# Reading a nanobody interface with a DjlA domain protein

The target was a co-chaperone DjlA N-terminal domain-containing protein from Bacteroidota, possibly just one domain of it, and the binder was a nanobody. All structures and binding effects described here were computed, and none was measured.

Target sequence: MKKMNKTEAGFHILTLLSLADGEIHTAETNVILEFLNDHFNDNIDLIKEQAFLRALPHEEYETHFMETVEHFYTVSTEDERHTITRFAMDVVMADESLGKHENTLITKLYDCWDIE

Starting design: DVQLVESGGGLVQAGGSLRLSCAASGFTDSGEPDYWGRQAPGKGREWVSDINSSGSEAYYASSVKGRFTISRDNAKNTLYLQMNNLKPEDTALYYCVKIYTPNGELVFVWGQGTQVTVSS

In silico complex, binder last:
Amino acid sequence: MKKMNKTEAGFHILTLLSLADGEIHTAETNVILEFLNDHFNDNIDLIKEQAFLRALPHEEYETHFMETVEHFYTVSTEDERHTITRFAMDVVMADESLGKHENTLITKLYDCWDIE
Amino acid sequence: DVQLVESGGGLVQAGGSLRLSCAASGFTDSGEPDYWGRQAPGKGREWVSDINSSGSEAYYASSVKGRFTISRDNAKNTLYLQMNNLKPEDTALYYCVKIYTPNGELVFVWGQGTQVTVSS
């Protein structure tokens, strides 16, 4: 796995959390990118990152999610992690129904980042 | 069953203060963060503030930072929001969210909210 910058890692984390029906939606990824550009200054090739995530087999989502979450922890500050966590919560709560997939991923993120 | 009851809302003049409370019952507390949100008429939900399980670390939306203070009393299972220097744009239904992990999965519980109305 190539080393991701913080913006790329954040994009993968948030996009995988936004999969309400198991599909990546352009409207949601544009909102995610806008948020990330407001808080981070890394370059990101959106087409490349979307293509990667769309090609990722769904049985690998959890493994990739955890690897990305662990990587983000090593390259981020506590404030940056709170920023991502706050937006992640907005994403998972916006659907009014919390899917088992989304709950599993957000729970693992909380554990990895030692959020109390 | 897990329940949240917000209180402390009301009508207040601009520049005034209110203290909101969120009393929780039926919880098996797992130490997860709690937060306040608000929803203005005709608008979406907005995160306002959150606080970690020990009460030692709090975060605020930029629109309320310096005016609002979140706190918690874990012995009473109660979350507080002290709101000072209130502005008309703070008018909203304020609700608390409790997060806990009864079976290793996060569960979110919302209260019905308490109305805050700030007149100019």
């Amino acid at each position: 796995m190539k080393k991701m910058n913080k913006t790329e890692a954040g994009f993968h984390i948030l996009t995988l959390l936004s999969l309400a029906d198991g599909e990546i939606h352009t409207a949601e990824t544009n909102v995610i990118l806008e948020f990330l550009n407001d808080h981070f200054n890394d370059n990101i090739d959106l087409i490349k990152e979307q293509a990667f995530l769309r090609a990722l087999p769904h049985e690998e989502y959890e493994t990739h999610f955890m690897e990305t979450v662990e990587h983000f922890y090593t390259v981020s500050t506590e404030d940056e992690r709170h920023t991502i966590t706050r937006f992640a919560m907005d994403v998972v709560m916006a659907d009014e129904s919390l899917g088992k997939h989304e709950n599993t991923l957000i729970t693992k993120l909380y554990d990895c980042w030692d959020i109390e | 069953d897990v329940q949240l009851v917000e209180s402390g809302g009301g009508l207040v003049q601009a520049g005034g203060s209110l203290r909101l409370s969120c009393a929780a019952s039926g919880f098996t507390d797992s130490g997860e963060p709690d937060y306040w949100g608000r929803q203005a008429p005709g608008k979406g939900r907005e995160w306002v503030s959150d606080i970690n399980s020990s009460g030692s670390e709090a975060y605020y939306a930029s629109s309320v930072k310096g005016r609002f203070t979140i706190s918690r009393d874990n012995a009473k299972n109660t979350l507080y929001l002290q709101m000072n220097n209130l502005k008309p744009e703070d008018t909203a239904l304020y609700y608390c969210v409790k997060i806990y992990t009864p079976n290793g999965e996060l569960v979110f519980v919302w209260g019905q909210g308490t109305q805050v109305t700030v007149s100019s």

Numbering runs sequentially along each chain, with no antibody scheme. The nanobody began against a mostly helical surface. In its third binding loop, CDR3, L106 lay against target I106, T107 and Y110 and made backbone hydrogen bonds to target N103 and T107. Binder F108 covered target M89, M93 and L98, a hydrophobic patch also reached by binder Y35, V97, I99 and W110.

Framework W47 and the CDR2 residues D50 and Y59 gathered around target H82, with binder E57 near target E78. Toward the target's C-terminus, P33 in CDR1 touched target Y110 and I115, and binder S53 hydrogen-bonded to target E116. Each design below was made from the running best and ranked against it.

## 1. L106D

L106D scored below the starting design in the prediction and was dropped. No reliable pose emerged, so the aspartate's contacts were unknown. The leucine had rested on target I106, T107 and Y110, a surface that probably suited a short, charged side chain less well.

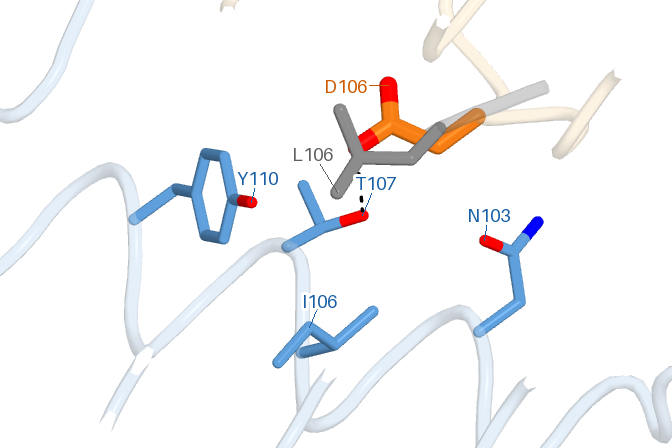
L106D beside target N103, I106, T107 and Y110, with the old side chain gray, the new one orange and target residues blue. The close-ups each come from a single predicted structure, whose polar contacts are dashed; the text goes by what most predictions agree on, which may be fewer bonds.

## 2. E57K+P102E

With E57K+P102E, predicted affinity rose sharply, and this design became the running best. In CDR2, E57 had placed a negative charge near the negative target E78, whereas K57 formed a salt bridge with target D79. Position 102 in CDR3 had no consistent contact before or after.

Elsewhere, binder E32 and Y35 engaged target Y110 and binder Y59 settled against target D79, although Y35 left target M93. Exchanging repulsion for attraction was the likeliest explanation, but neither mutation was tested alone.

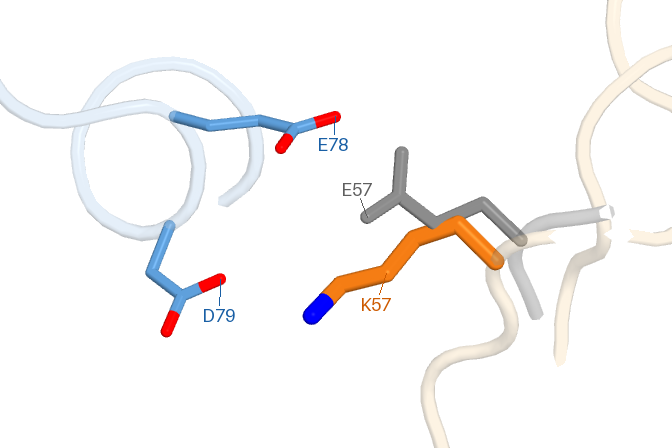
E57K with target E78 and D79.

## 3. D50Y+F108D

D50Y+F108D came out far behind in the prediction and was discarded. Binder D50 had hydrogen-bonded to target H82, and binder F108 had covered target M89 and L98. The variant could not be placed with confidence. Either extra bulk beside the histidine or a charge on the hydrophobic patch could have been responsible.

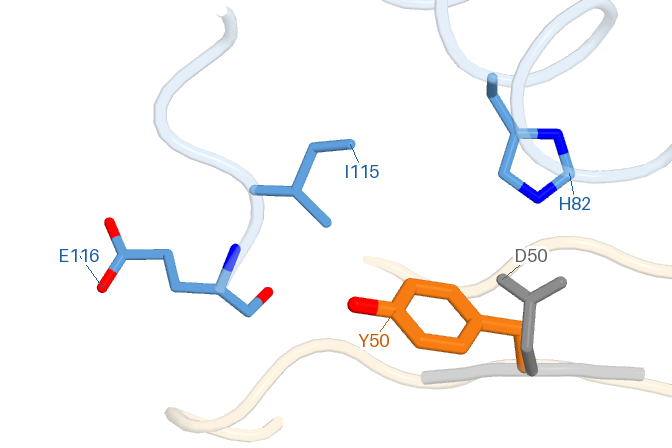
D50Y, laid onto the earlier design's pose, with target H82, I115 and E116.

## 4. E32W+S53W+Y59R

Predicted affinity fell steeply with E32W+S53W+Y59R, so the running best stood. In CDR1, W32 still lay against target Y110. In CDR2, W53 only grazed target E116, where the serine had made a backbone hydrogen bond.

Binder R59 formed a salt bridge with target D79, while binder K57 switched from that residue to target E78. The framework also lost the R45 salt bridge to target E96 and the W110 contact with target M93. New charge pairs may not have repaid these wider losses.

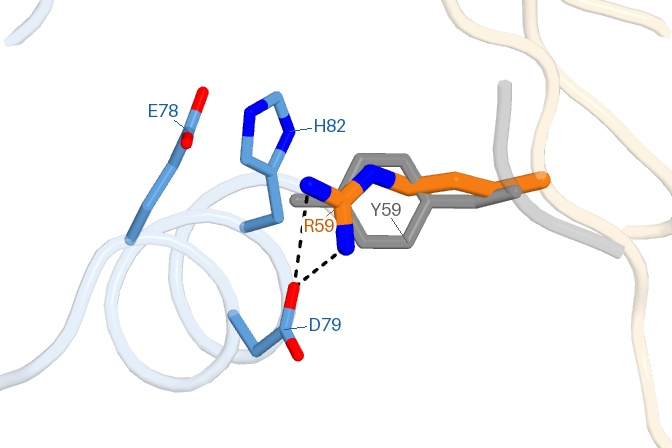
Y59R with target E78, D79 and H82.

## 5. E105L

E105L scored above the running best in the prediction and was carried forward. This CDR3 glutamate had only brushed target K100, N103 and T107, but the leucine packed against target N103 and T104. Polar residues also offer carbon surfaces, and leucine probably covered them without the cost of stripping water from a charge.

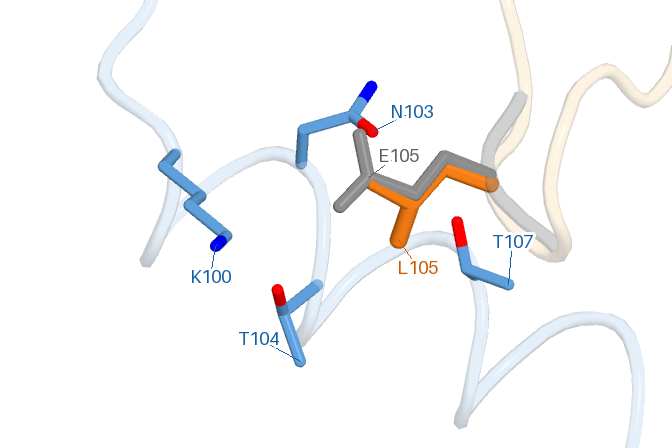
E105L with target K100, N103, T104 and T107.

## 6. E32R+P33K+L106K

E32R+P33K+L106K brought a large fall in predicted affinity and was not kept. In CDR1, R32 found no steady partner, and K33 traded the proline's packing on target I115 and E116 for a place near the positive target R86. Binder K106 kept the leucine's contacts and added a salt bridge to target D111.

Meanwhile, binder W47 and D50 let go of target H82, with D50 turning to target R86. Repulsion and this rearrangement were plausible costs, though the mutations' separate shares were unknown.

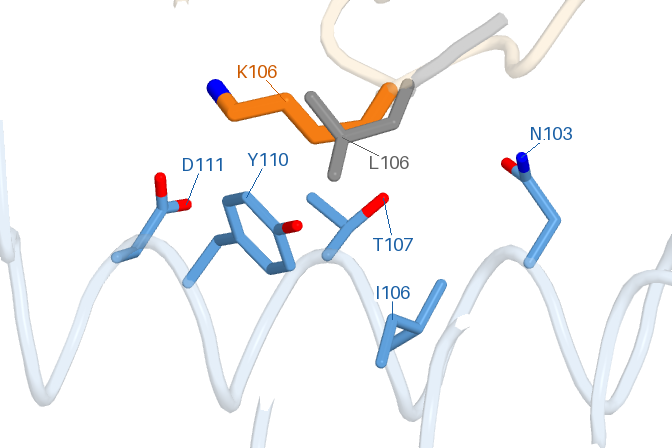
L106K with target N103, I106, T107, Y110 and D111.

## 7. D29Y

D29Y left predicted affinity about level, and the running best stayed. Neither side chain at this CDR1 position made lasting contact with the target, which probably explained why so different a residue mattered so little.

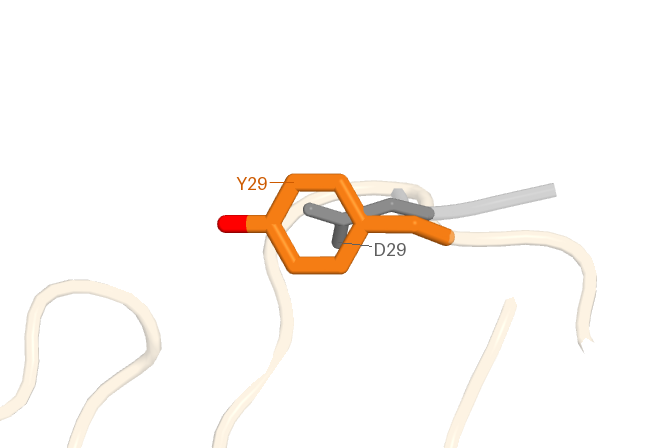
D29Y, with no target residue close enough to draw.

## 8. Y59H

The prediction put Y59H far behind, and the tyrosine was retained. Binder Y59 had hydrogen-bonded to target D79 and leaned on both that residue and target H82. The histidine merely skimmed target H82 and R86. Binder W47 and D50 again lost target H82, and D50 paired with target R86. This single mutation suggested that tyrosine's reach helped hold its neighbours in place.

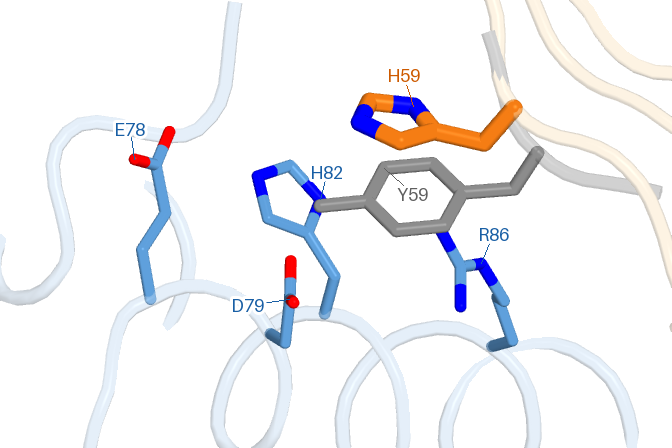
Y59H with target E78, D79, H82 and R86.

## 9. P33Y

P33Y scored far below the running best in the prediction and was set aside. The proline had fitted against target I115 and E116. The tyrosine touched target Y110 and I115 and hydrogen-bonded to target H82. However, binder Y35 lost its hold on target M89 and Y110, and binder I99 also left Y110. The larger ring seemed to win its contacts at its neighbours' expense.

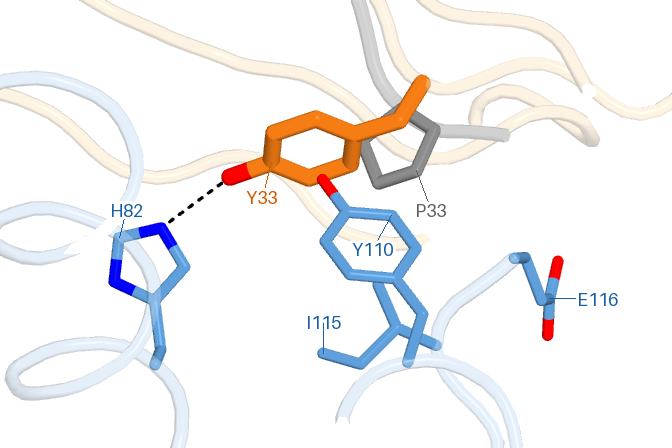
P33Y with target H82, Y110, I115 and E116.

## 10. G31R+E32D

With G31R+E32D, predicted affinity fell, and both mutations were dropped. The original CDR1 residues had touched the target only lightly. R31 gained a salt bridge to target D111 and a backbone hydrogen bond to target E116, which D32 just brushed. Yet binder Y35 again lost target M89 and Y110, and binder F108 lost target I106. These losses may have outweighed the gains at the edge.

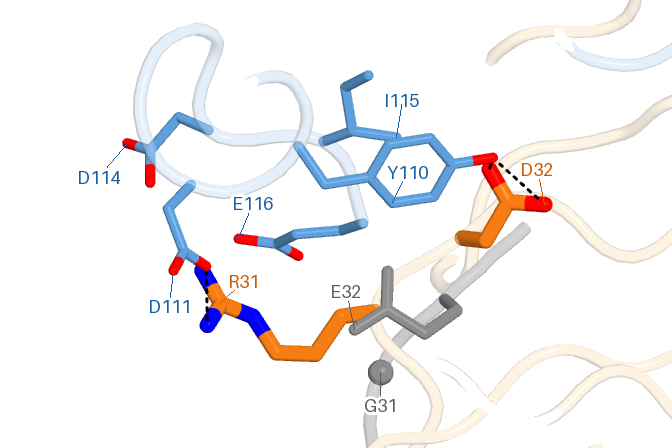
G31R+E32D with target Y110, D111, D114, I115 and E116.

## 11. G31I+L105H

G31I+L105H came out behind in the prediction and went no further. Binder I31 made no stable contact, and binder H105 kept target N103 but lost the leucine's contact with target T104. Binder P33 also came away from target I115 and E116, while binder Y35 shifted from target M89 to M93. Either the loss of glycine's flexibility or a poorer fit at 105 could have contributed.

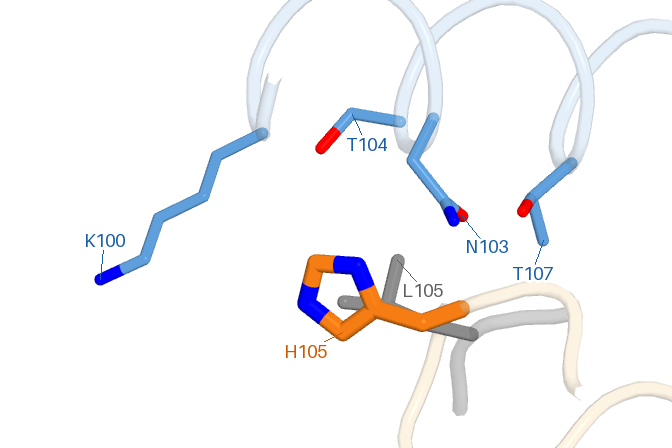
L105H with target K100, N103, T104 and T107.

## 12. L106H

Predicted affinity dropped sharply with L106H, so the leucine stayed. As with aspartate here, there was no trustworthy pose to inspect. A rigid, polar ring probably fitted target T107 and Y110 poorly. Lysine had preserved those contacts in design 6, perhaps because its long carbon chain could imitate leucine.

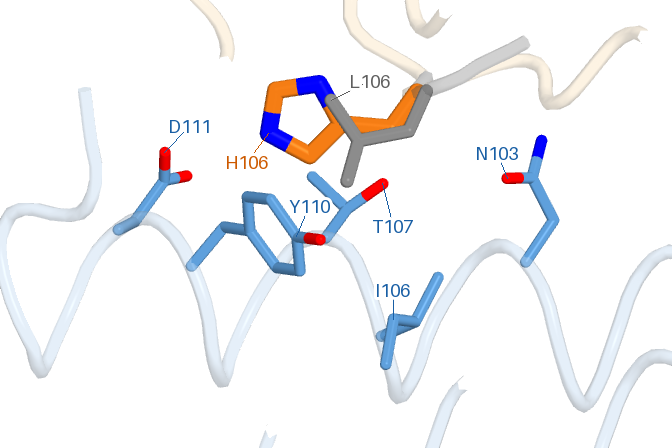
L106H with target N103, I106, T107, Y110 and D111.

## 13. D29Y+E32Y+T101R

D29Y+E32Y+T101R came out ahead in the prediction and became the running best. In CDR1, Y32 packed against target Y110, which the glutamate had only grazed. In CDR3, R101 formed a salt bridge with target D111, where threonine had had no regular partner.

Binder Y29 remained out of contact and had made little difference alone. The gain therefore probably came from one or both of the other mutations, which added contacts without displacing any elsewhere.

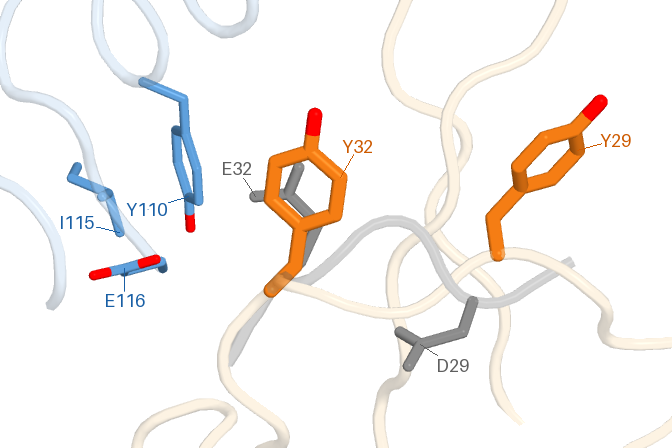
E32Y+D29Y with target Y110, I115 and E116.

## 14. I99M

I99M roughly tied with the running best in the prediction and was not adopted. Both side chains at this CDR3 position lay against target Y110, and binder F108 picked up target V92 without evident benefit. One medium-sized hydrophobic residue apparently served as well as the other.

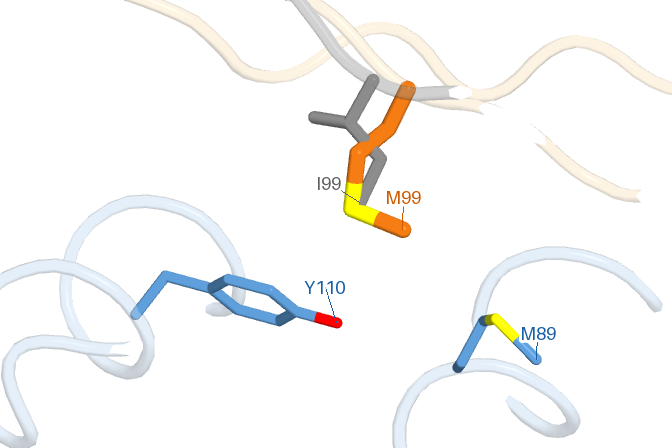
I99M with target M89 and Y110.

## 15. N52S

Predicted affinity hardly moved with N52S, and the asparagine remained. Both small polar residues made only glancing contact with target E116, so this CDR2 position probably had little to lose.

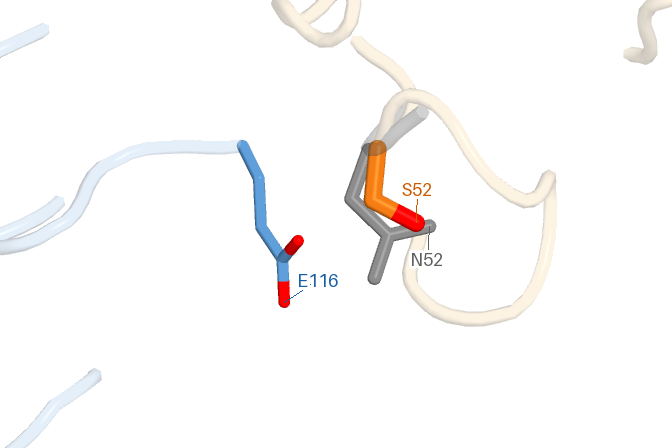
N52S with target E116.

## 16. G31S+S54D

G31S+S54D made no clear difference to the prediction, leaving the running best in place. Binder S31 skimmed target I115 and E116 as glycine had, and position 54 in CDR2 had no steady contact in either form. Small changes at the margin seemed to be tolerated.

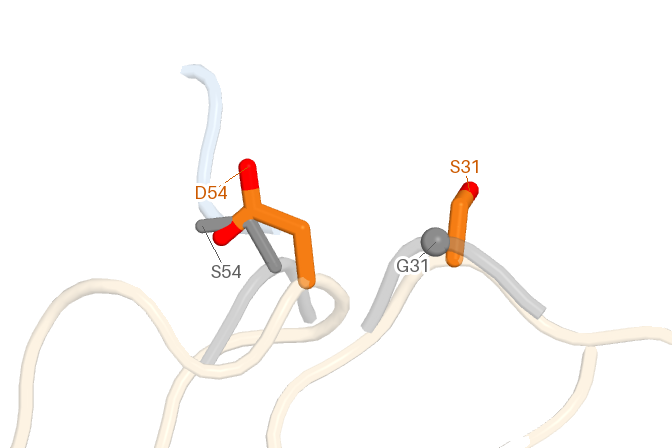
G31S+S54D, with no target residue near enough to be shown.

## 17. P33Y+Y59L+I99V

P33Y+Y59L+I99V scored below the running best in the prediction and was discarded. Binder Y33 touched target H82 and E116, with a backbone hydrogen bond to the latter. Binder L59 lacked the tyrosine's hydrogen bond to target D79, and the shorter V99 scarcely reached target Y110. Binder W47 and D50 lost target H82, as they had with Y59H, probably at some cost. The contacts did not settle why the fall was milder than for P33Y alone on an earlier running best.

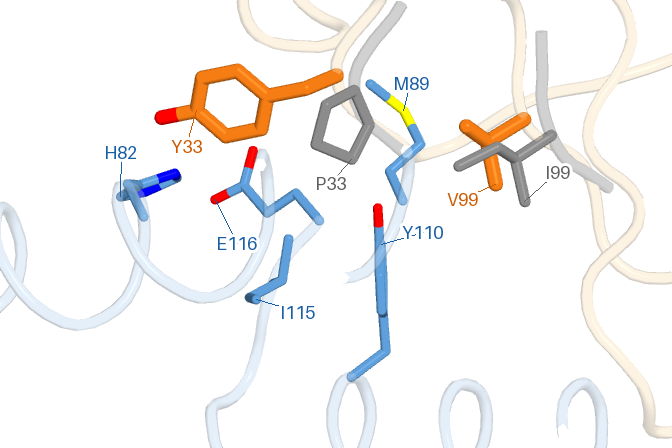
P33Y+I99V with target H82, M89, Y110, I115 and E116.

## The overall best and what the target wants

Design 13 was the overall best, far ahead of the start in the prediction. It carried D29Y+E32Y+E57K+T101R+P102E+E105L, and its interface was modelled with confidence.

Final sequence: DVQLVESGGGLVQAGGSLRLSCAASGFTYSGYPDYWGRQAPGKGREWVSDINSSGSKAYYASSVKGRFTISRDNAKNTLYLQMNNLKPEDTALYYCVKIYRENGLLVFVWGQGTQVTVSS

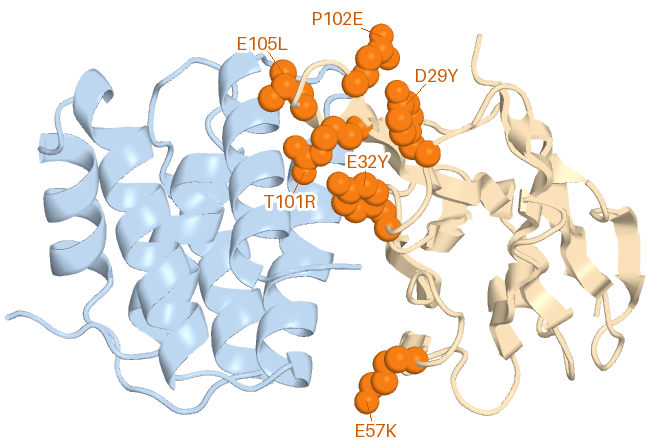
The whole final complex, with the target pale blue, the binder pale orange and the side chains that differ from the start as orange spheres.

The predictions favored a hydrophobic centre, with binder F108, Y35 and W110 sharing the patch around target M89 and M93. They preferred leucines at binder 105 and 106 along the target helix from N103 to Y110. Target Y110 was best served by a hydrogen bond from binder Y35, isoleucine or methionine at binder 99 and, less certainly, tyrosine at binder 32.

Around that centre, they favored tyrosine at binder 59 spanning target D79 and H82, binder W47 and D50 holding that same histidine, and a compact proline at binder 33. Positive side chains met the acidic rim, with binder K57, R101 and R45 pairing with target D79, D111 and E96, respectively, although none was tested in isolation.

The predictions argued against aspartate or histidine at binder 106, bulk at 33 and replacing the tyrosine at 59, while the changes tried at 29, 52 and 54 seemed to matter little. A new salt bridge was no guarantee of a gain: designs that added one came out ahead only when the contacts around target H82 and Y110 and those of the binder's framework survived.